The target was a DUF6950 domain-containing protein from Caulobacter, or possibly one domain of it. The site was a patch of helices and adjoining loops, with aromatic and aliphatic side chains beside exposed backbone.

Target sequence: MIHPLDLRVQVAEATRAAFEGHAFAWGHYDCVRLAAFAALGMGYAPRLLRGGFYRTALGARRAIRRTGFASLEAAIDDLGLPRLGWAYALPSDIVALPSGEDWPALGVVMDQNHVLAFSNVDGLCRIARPAPSDIKILWSAPPCLKQP

Starting nanobody (VHH): QVQLVESGGGLVQTGGSLRLSCAASGRTSRIHVMGWFRQAPGKEREFVSSIIVIINTTFYANSVKGRFTISRDNAKNTVYLQMNSLKAEDTAVYYCAAEVTASLLTEDKDSYDYWGQGTQVTVSS

A model of the two together, with the target as the first chain:
Amino acid sequence: MIHPLDLRVQVAEATRAAFEGHAFAWGHYDCVRLAAFAALGMGYAPRLLRGGFYRTALGARRAIRRTGFASLEAAIDDLGLPRLGWAYALPSDIVALPSGEDWPALGVVMDQNHVLAFSNVDGLCRIARPAPSDIKILWSAPPCLKQP
Amino acid sequence: QVQLVESGGGLVQTGGSLRLSCAASGRTSRIHVMGWFRQAPGKEREFVSSIIVIINTTFYANSVKGRFTISRDNAKNTVYLQMNSLKAEDTAVYYCAAEVTASLLTEDKDSYDYWGQGTQVTVSS
Repeated sequence: MIHPLDLRVQVAEATRAAFEGHAFAWGHYDCVRLAAFAALGMGYAPRLLRGGFYRTALGARRAIRRTGFASLEAAIDDLGLPRLGWAYALPSDIVALPSGEDWPALGVVMDQNHVLAFSNVDGLCRIARPAPSDIKILWSAPPCLKQP
Repeated sequence: QVQLVESGGGLVQTGGSLRLSCAASGRTSRIHVMGWFRQAPGKEREFVSSIIVIINTTFYANSVKGRFTISRDNAKNTVYLQMNSLKAEDTAVYYCAAEVTASLLTEDKDSYDYWGQGTQVTVSS
């Protein structure tokens, strides 16, 4: 049995290894997949992934509609993750960030001051230090230990 | 590029066990998911099991849950499929597959980018 904080750190490091440096690509290296990867590592089963394959922004919207969720926020809420303030951020928590669009950007917490997210400047997945005011939502993702 | 080589297939009696191996080589650091599929004569290739390699999250087809276990050697780029309580309907060519994109559509054969040549598993009564 791994200690909860050790699992959080392990999953955060795995998420960074899998996504850092990759260019944004719908249906592959996108913010949905970034958040889902961390959630899967913490033991959650995101129903958001049931929307199937897509390669475009329009395809992503259709995929969300196929899952029945009204928004990305609702899809993350469906995991049962409590929303907390940024001060409580722990590794592998999920955050909503400003995107300039009607959909939020999603990021994964690396530590109390850093998140992994796709940059809106060059489209690369990078470690960033968001201002606290830029954190729109924090979803706390403790280990999901339903069955051994 | 990624190369996948399966091994461990063979002939086994009903109720018996086999362990399949899939060794990955080449640009393996790009692999996010490794999976096992199988194809019986005259049938479509079907999902068996998969693993998201770095976080070790596993998935199983309903027909094999409780009988098959996928695992990964952390020191190697090798995944295993332990097959227990084998049945005649498990007879098939078993293929290893790898996904190098982060689609996470782990059961969808069309999301996998690389495939091995397969290993025959034959379960006799």

All the structures and outcomes here are computational predictions, and none was measured experimentally. Numbering runs sequentially along each chain and follows no antibody scheme. Mutations were always in the binder, and each variant was built on the running best and compared with it.

The first variant was H32F, in CDR1, where His32 had rested against the target's Ala18 and Tyr29 and hydrogen-bonded to that tyrosine. By the model's reckoning, it was about as good a binder as the starting design, which stayed in place. Phenylalanine kept the packing and reached target Phe37, perhaps offsetting the hydrogen bond it could not make.

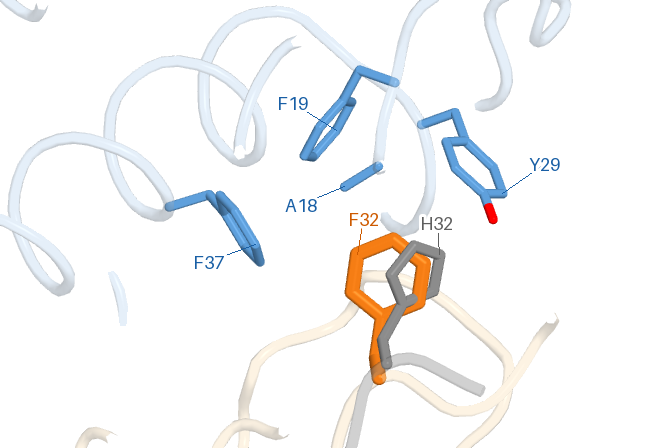
H32F near target Ala18, Tyr29 and Phe37, with the old side chain gray, the new one orange and target residues blue. Each close-up shows one of several predicted models, with close polar atoms joined by dashes; the text goes by what most predictions agree on, which may be fewer bonds.

I55L changed a CDR2 isoleucine that lay against the target's Phe37, Leu40 and Gly41. The swap made for a better predicted binder and became the running best. Leucine touched the same residues, so the contacts alone did not explain the gain. Branching one carbon farther from the backbone may have suited this hydrophobic surface.

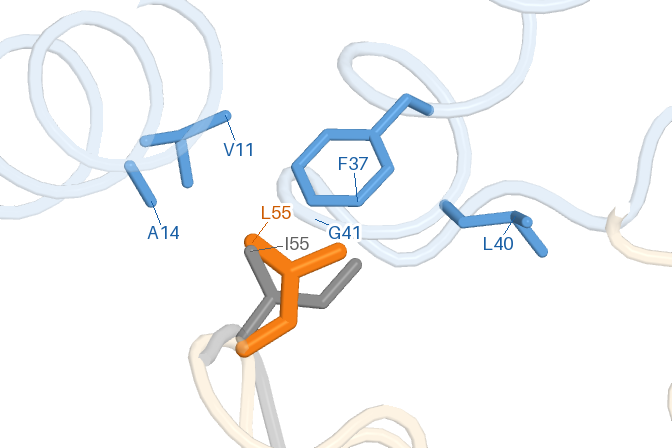
I55L beside target Phe37, Leu40 and Gly41.

L55M then put methionine on that same patch. The computed verdict was greatly reduced binding, so leucine stayed. Met55 kept target Phe37 and Gly41 but lost Leu40, which the binder's Leu104 picked up. A flexible, unbranched chain probably filled the spot less well.

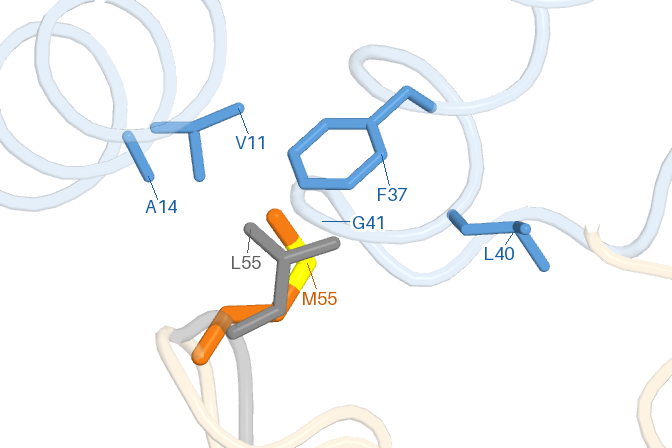
L55M with target Phe37, Leu40 and Gly41.

In CDR3, T101G/S103G replaced a threonine that packed against and hydrogen-bonded to target His28, and a serine whose backbone bonded to target Arg33. The pair was a predicted downgrade, and it was dropped. Gly103 kept the backbone bond, but Gly101 only grazed His28 and Tyr29. Losing the His28 bond or loosening the loop could have been responsible, and the two mutations could not be separated.

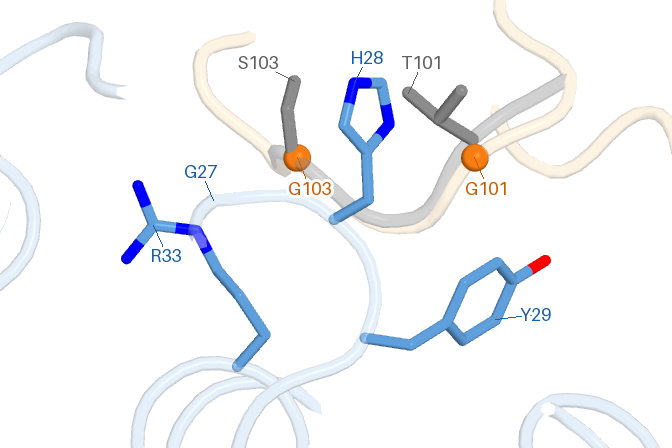
T101G/S103G near target His28, Tyr29 and Arg33.

L104Y enlarged a CDR3 leucine nestled among the target's Arg33, Ala36, Phe37 and Leu49. The model rated it a far weaker binder than the running best. Tyrosine kept only Phe37 from that set and now touched Phe19 and Leu40. The binder's His32, Ile52 and Thr101 also lost interactions, suggesting that the ring was too bulky and disturbed the surrounding fit.

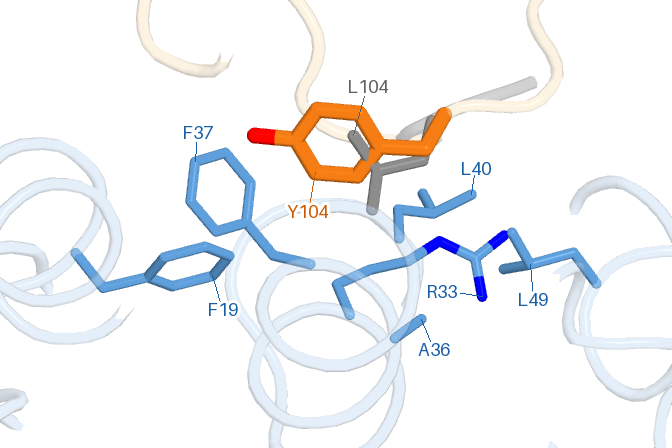
L104Y among target Phe19, Arg33, Ala36, Phe37, Leu40 and Leu49.

S103G/L104Y combined that substitution with glycine at the neighbor whose backbone bonded to target Arg33. This made for a much worse binder in the model, and neither mutation was kept. The backbone bond survived, while Tyr104 lay against target Phe19 and Phe37. Any added flexibility apparently failed to make room for tyrosine, which had already been costly alone.

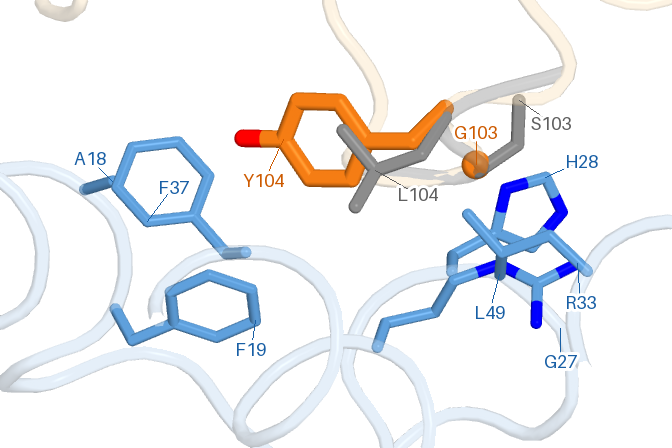
S103G/L104Y near target Phe19, Arg33 and Phe37.

L55T/L105N made two leucines polar: Leu55, on the target's Phe37, Leu40 and Gly41, and Leu105 in CDR3, on its Gly52 and Phe53. The predicted verdict was sharply reduced binding, and the pair was discarded. The model could not place this binder reliably, so there were no new contacts to interpret. Giving up hydrophobic packing at both spots was a plausible cause, though each mutation's share was unknown.

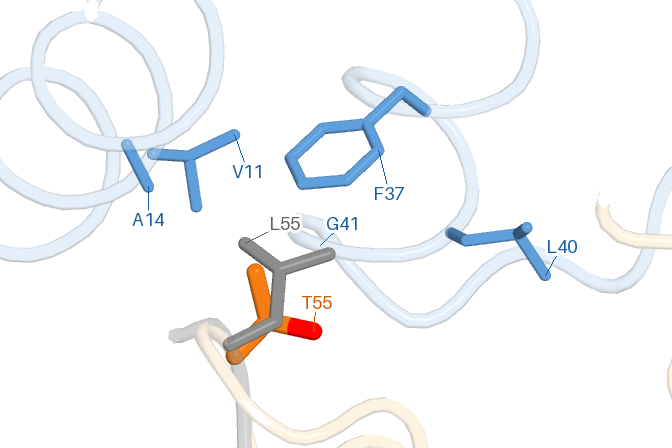
The L55T mutation of this pair, with target Phe37, Leu40 and Gly41.

L55R offered a long, charged side chain to the patch of target Phe37, Leu40 and Gly41. It amounted to a downgrade in computed binding, and leucine again stayed. Arginine kept Gly41 and hydrogen-bonded to the backbone of target Met42, but left Phe37 and Leu40. The new bond seemingly repaid only part of the lost packing.

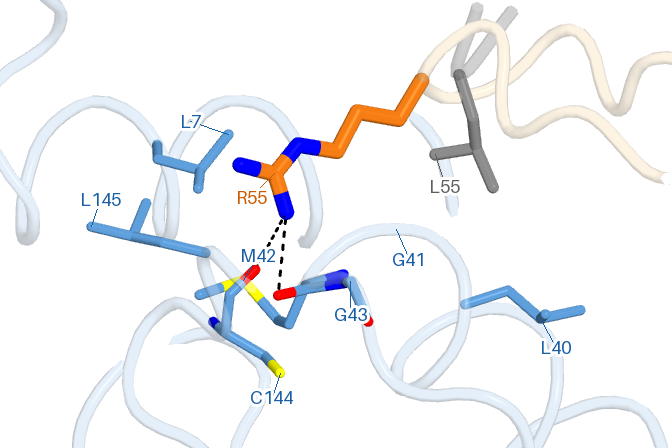
L55R near target Leu40, Gly41 and Met42.

S103A/D108V altered the serine whose backbone bonded to target Arg33 and a CDR3 aspartate lying against target Phe53. By the model's reckoning, the variant roughly matched the running best, and it was not adopted. Both interactions persisted. A backbone bond needs no serine hydroxyl, which probably explained the tolerance for alanine.

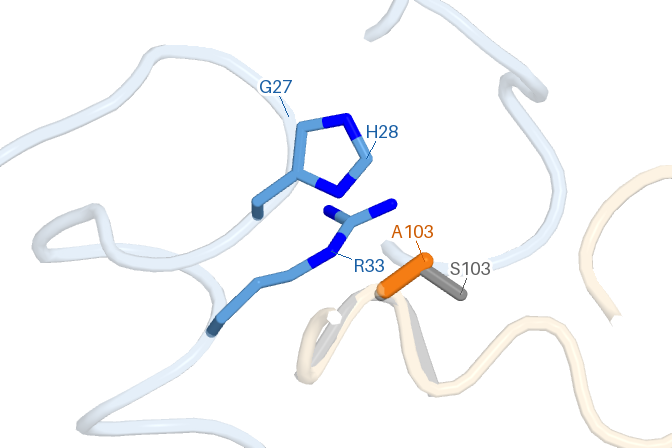
The S103A mutation of this pair, near target Gly27, His28 and Arg33.

T57R lengthened a CDR2 threonine that, in the running best, only brushed the target's Leu40 and Gly41. It made for a better predicted binder and was carried forward. Arginine hydrogen-bonded to the backbone of target Leu40 and Tyr44 and lay against Gly43. Its reach and hydrogen-bond donors likely suited the exposed carbonyls where the helix gave way to a loop, and unlike at position 55, there was little packing to sacrifice.

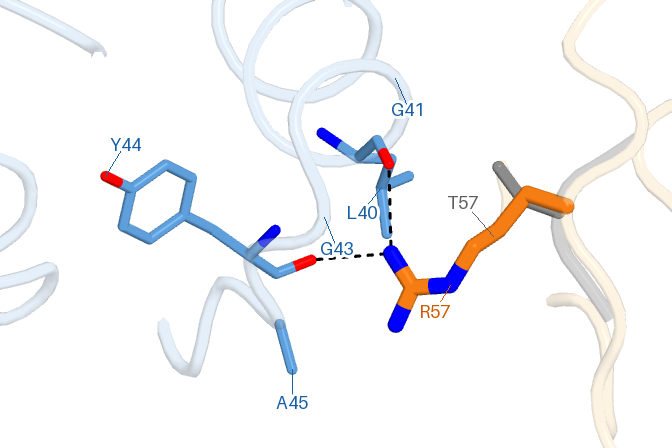
T57R with target Leu40, Gly43 and Tyr44.

F59H/D108G replaced a CDR2 phenylalanine resting on target Leu40 and the aspartate beside target Phe53. The modelled verdict was greatly reduced binding, so both were left behind. His59 scarcely reached Leu40, and Gly108 made no lasting contact. The smaller, more polar ring may have covered the leucine poorly, but glycine could also have unsettled CDR3.

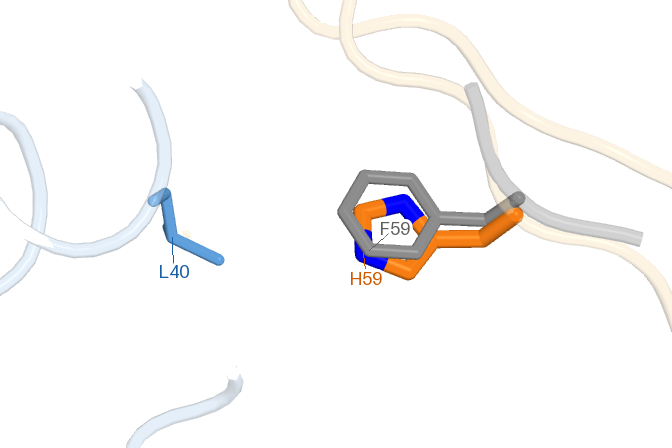
The F59H mutation of this pair, beside target Leu40.

I54L/V100T changed a CDR2 isoleucine on the target's Ala14 and Phe37, and a CDR3 valine whose backbone bonded to target Tyr29. The pair was a predicted upgrade and became the running best. Leu54 shifted onto target Ala17 and Ala18, while Thr100 kept the backbone bond. The binder's Asp108 and Asp110 left Phe53, and nothing in these contacts clearly explained the gain.

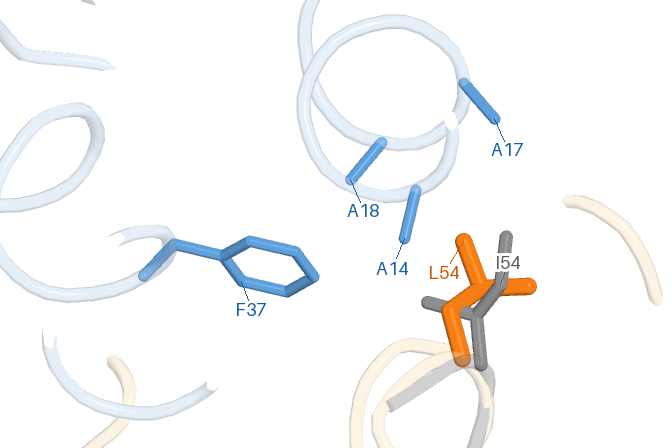
The I54L mutation of this pair, with target Ala14, Ala17, Ala18 and Phe37.

L54I reversed just the leucine lying on target Ala17 and Ala18. The model judged it about as good a binder as the running best, so Leu54 remained. Isoleucine returned to Ala14 and Phe37. Since either residue served, the earlier gain probably came from V100T, although why its hydroxyl would help stayed unclear.

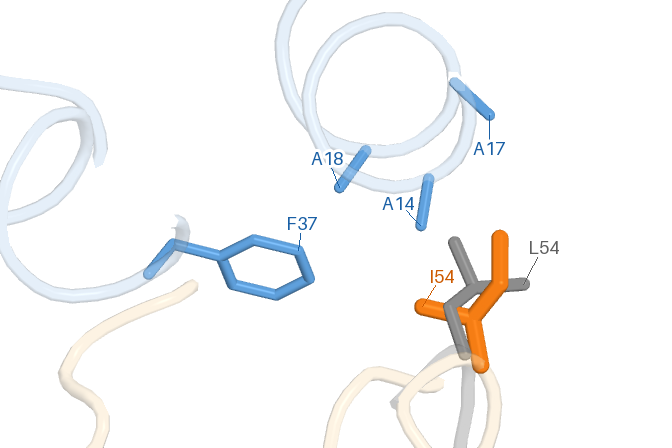
L54I with target Ala14, Ala17, Ala18 and Phe37.

A102K/S103T enlarged a CDR3 alanine against target Tyr29 and the serine whose backbone bonded to target Arg33. This made for a worse computed binder and was set aside. Lys102 added target Phe19 and Thr103 added Phe53, but the binder's His32 lost its packing on Ala18 and Tyr29, and Thr101 lost its bond to His28. Extra bulk from either mutation may have displaced those neighbors.

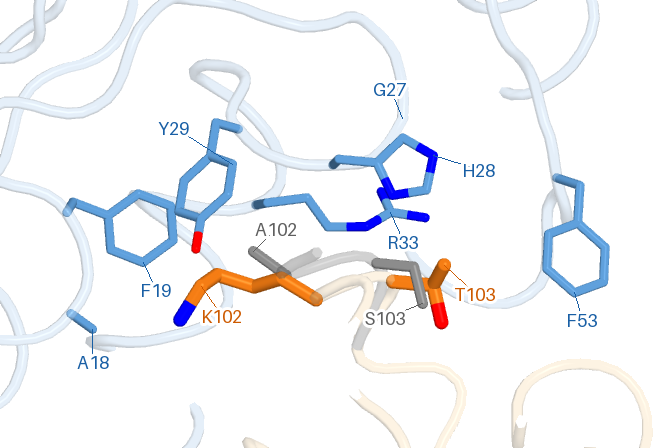
A102K/S103T near target Phe19, His28, Tyr29, Arg33 and Phe53.

L105I reshaped the leucine on the target's Gly52 and Phe53. The predicted verdict was essentially unchanged binding, and leucine was retained. Isoleucine held both contacts, suggesting that either branched shape fitted. The binder's Asp108, Asp110 and Ser111 also reached Phe53, without evident benefit.

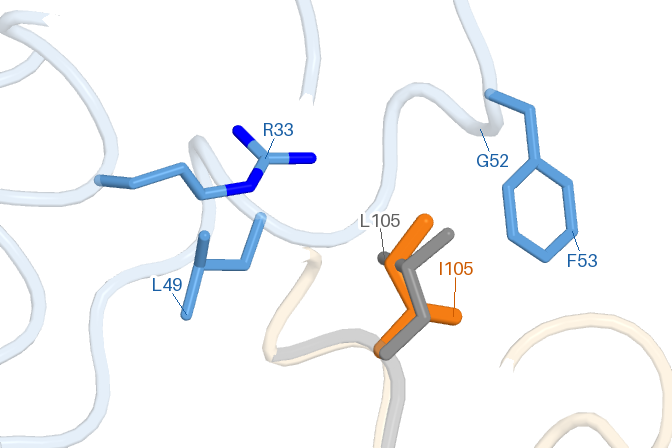
L105I beside target Gly52 and Phe53.

The best design overall carried I54L/I55L/T57R/V100T. It was predicted to bind far better than the start, with a confidently modelled interface.

Final sequence: QVQLVESGGGLVQTGGSLRLSCAASGRTSRIHVMGWFRQAPGKEREFVSSIIVLLNRTFYANSVKGRFTISRDNAKNTVYLQMNSLKAEDTAVYYCAAETTASLLTEDKDSYDYWGQGTQVTVSS

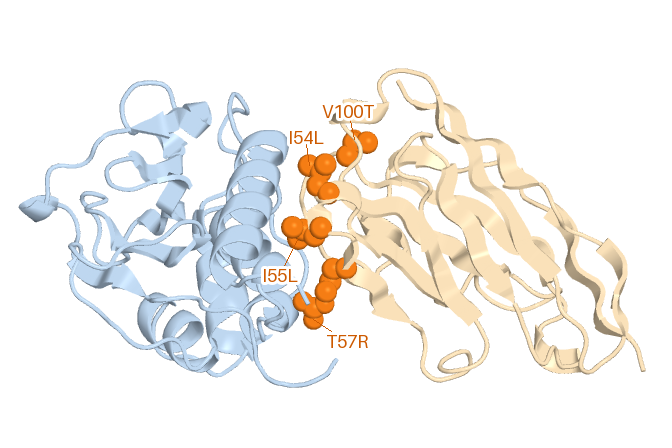
The final complex, with the target pale blue, the binder pale orange and side chains that differ from the start as orange spheres.

For this target, the predictions favored hydrophobic cover over its Phe37 and Leu40, supplied by the binder's Ile52, Leu55, Phe59 and Leu104. Leucine was the best residue tried at 55, whereas 54 and 105 accepted leucine or isoleucine. At the edge of that patch, they favored arginine at 57 to reach the target's backbone. Along target His28, Tyr29 and Arg33, they favored compact CDR3 residues that preserved the hydrogen bonds: threonine at 100 and 101, alanine at 102, and serine or alanine at 103. Position 32 accepted histidine or phenylalanine.

The clearest things to avoid were methionine or arginine at 55 and tyrosine at 104. On the weaker evidence of paired mutations, the predictions also argued against making 55, 59 or 105 more polar, adding glycines to CDR3, or crowding 102 and 103.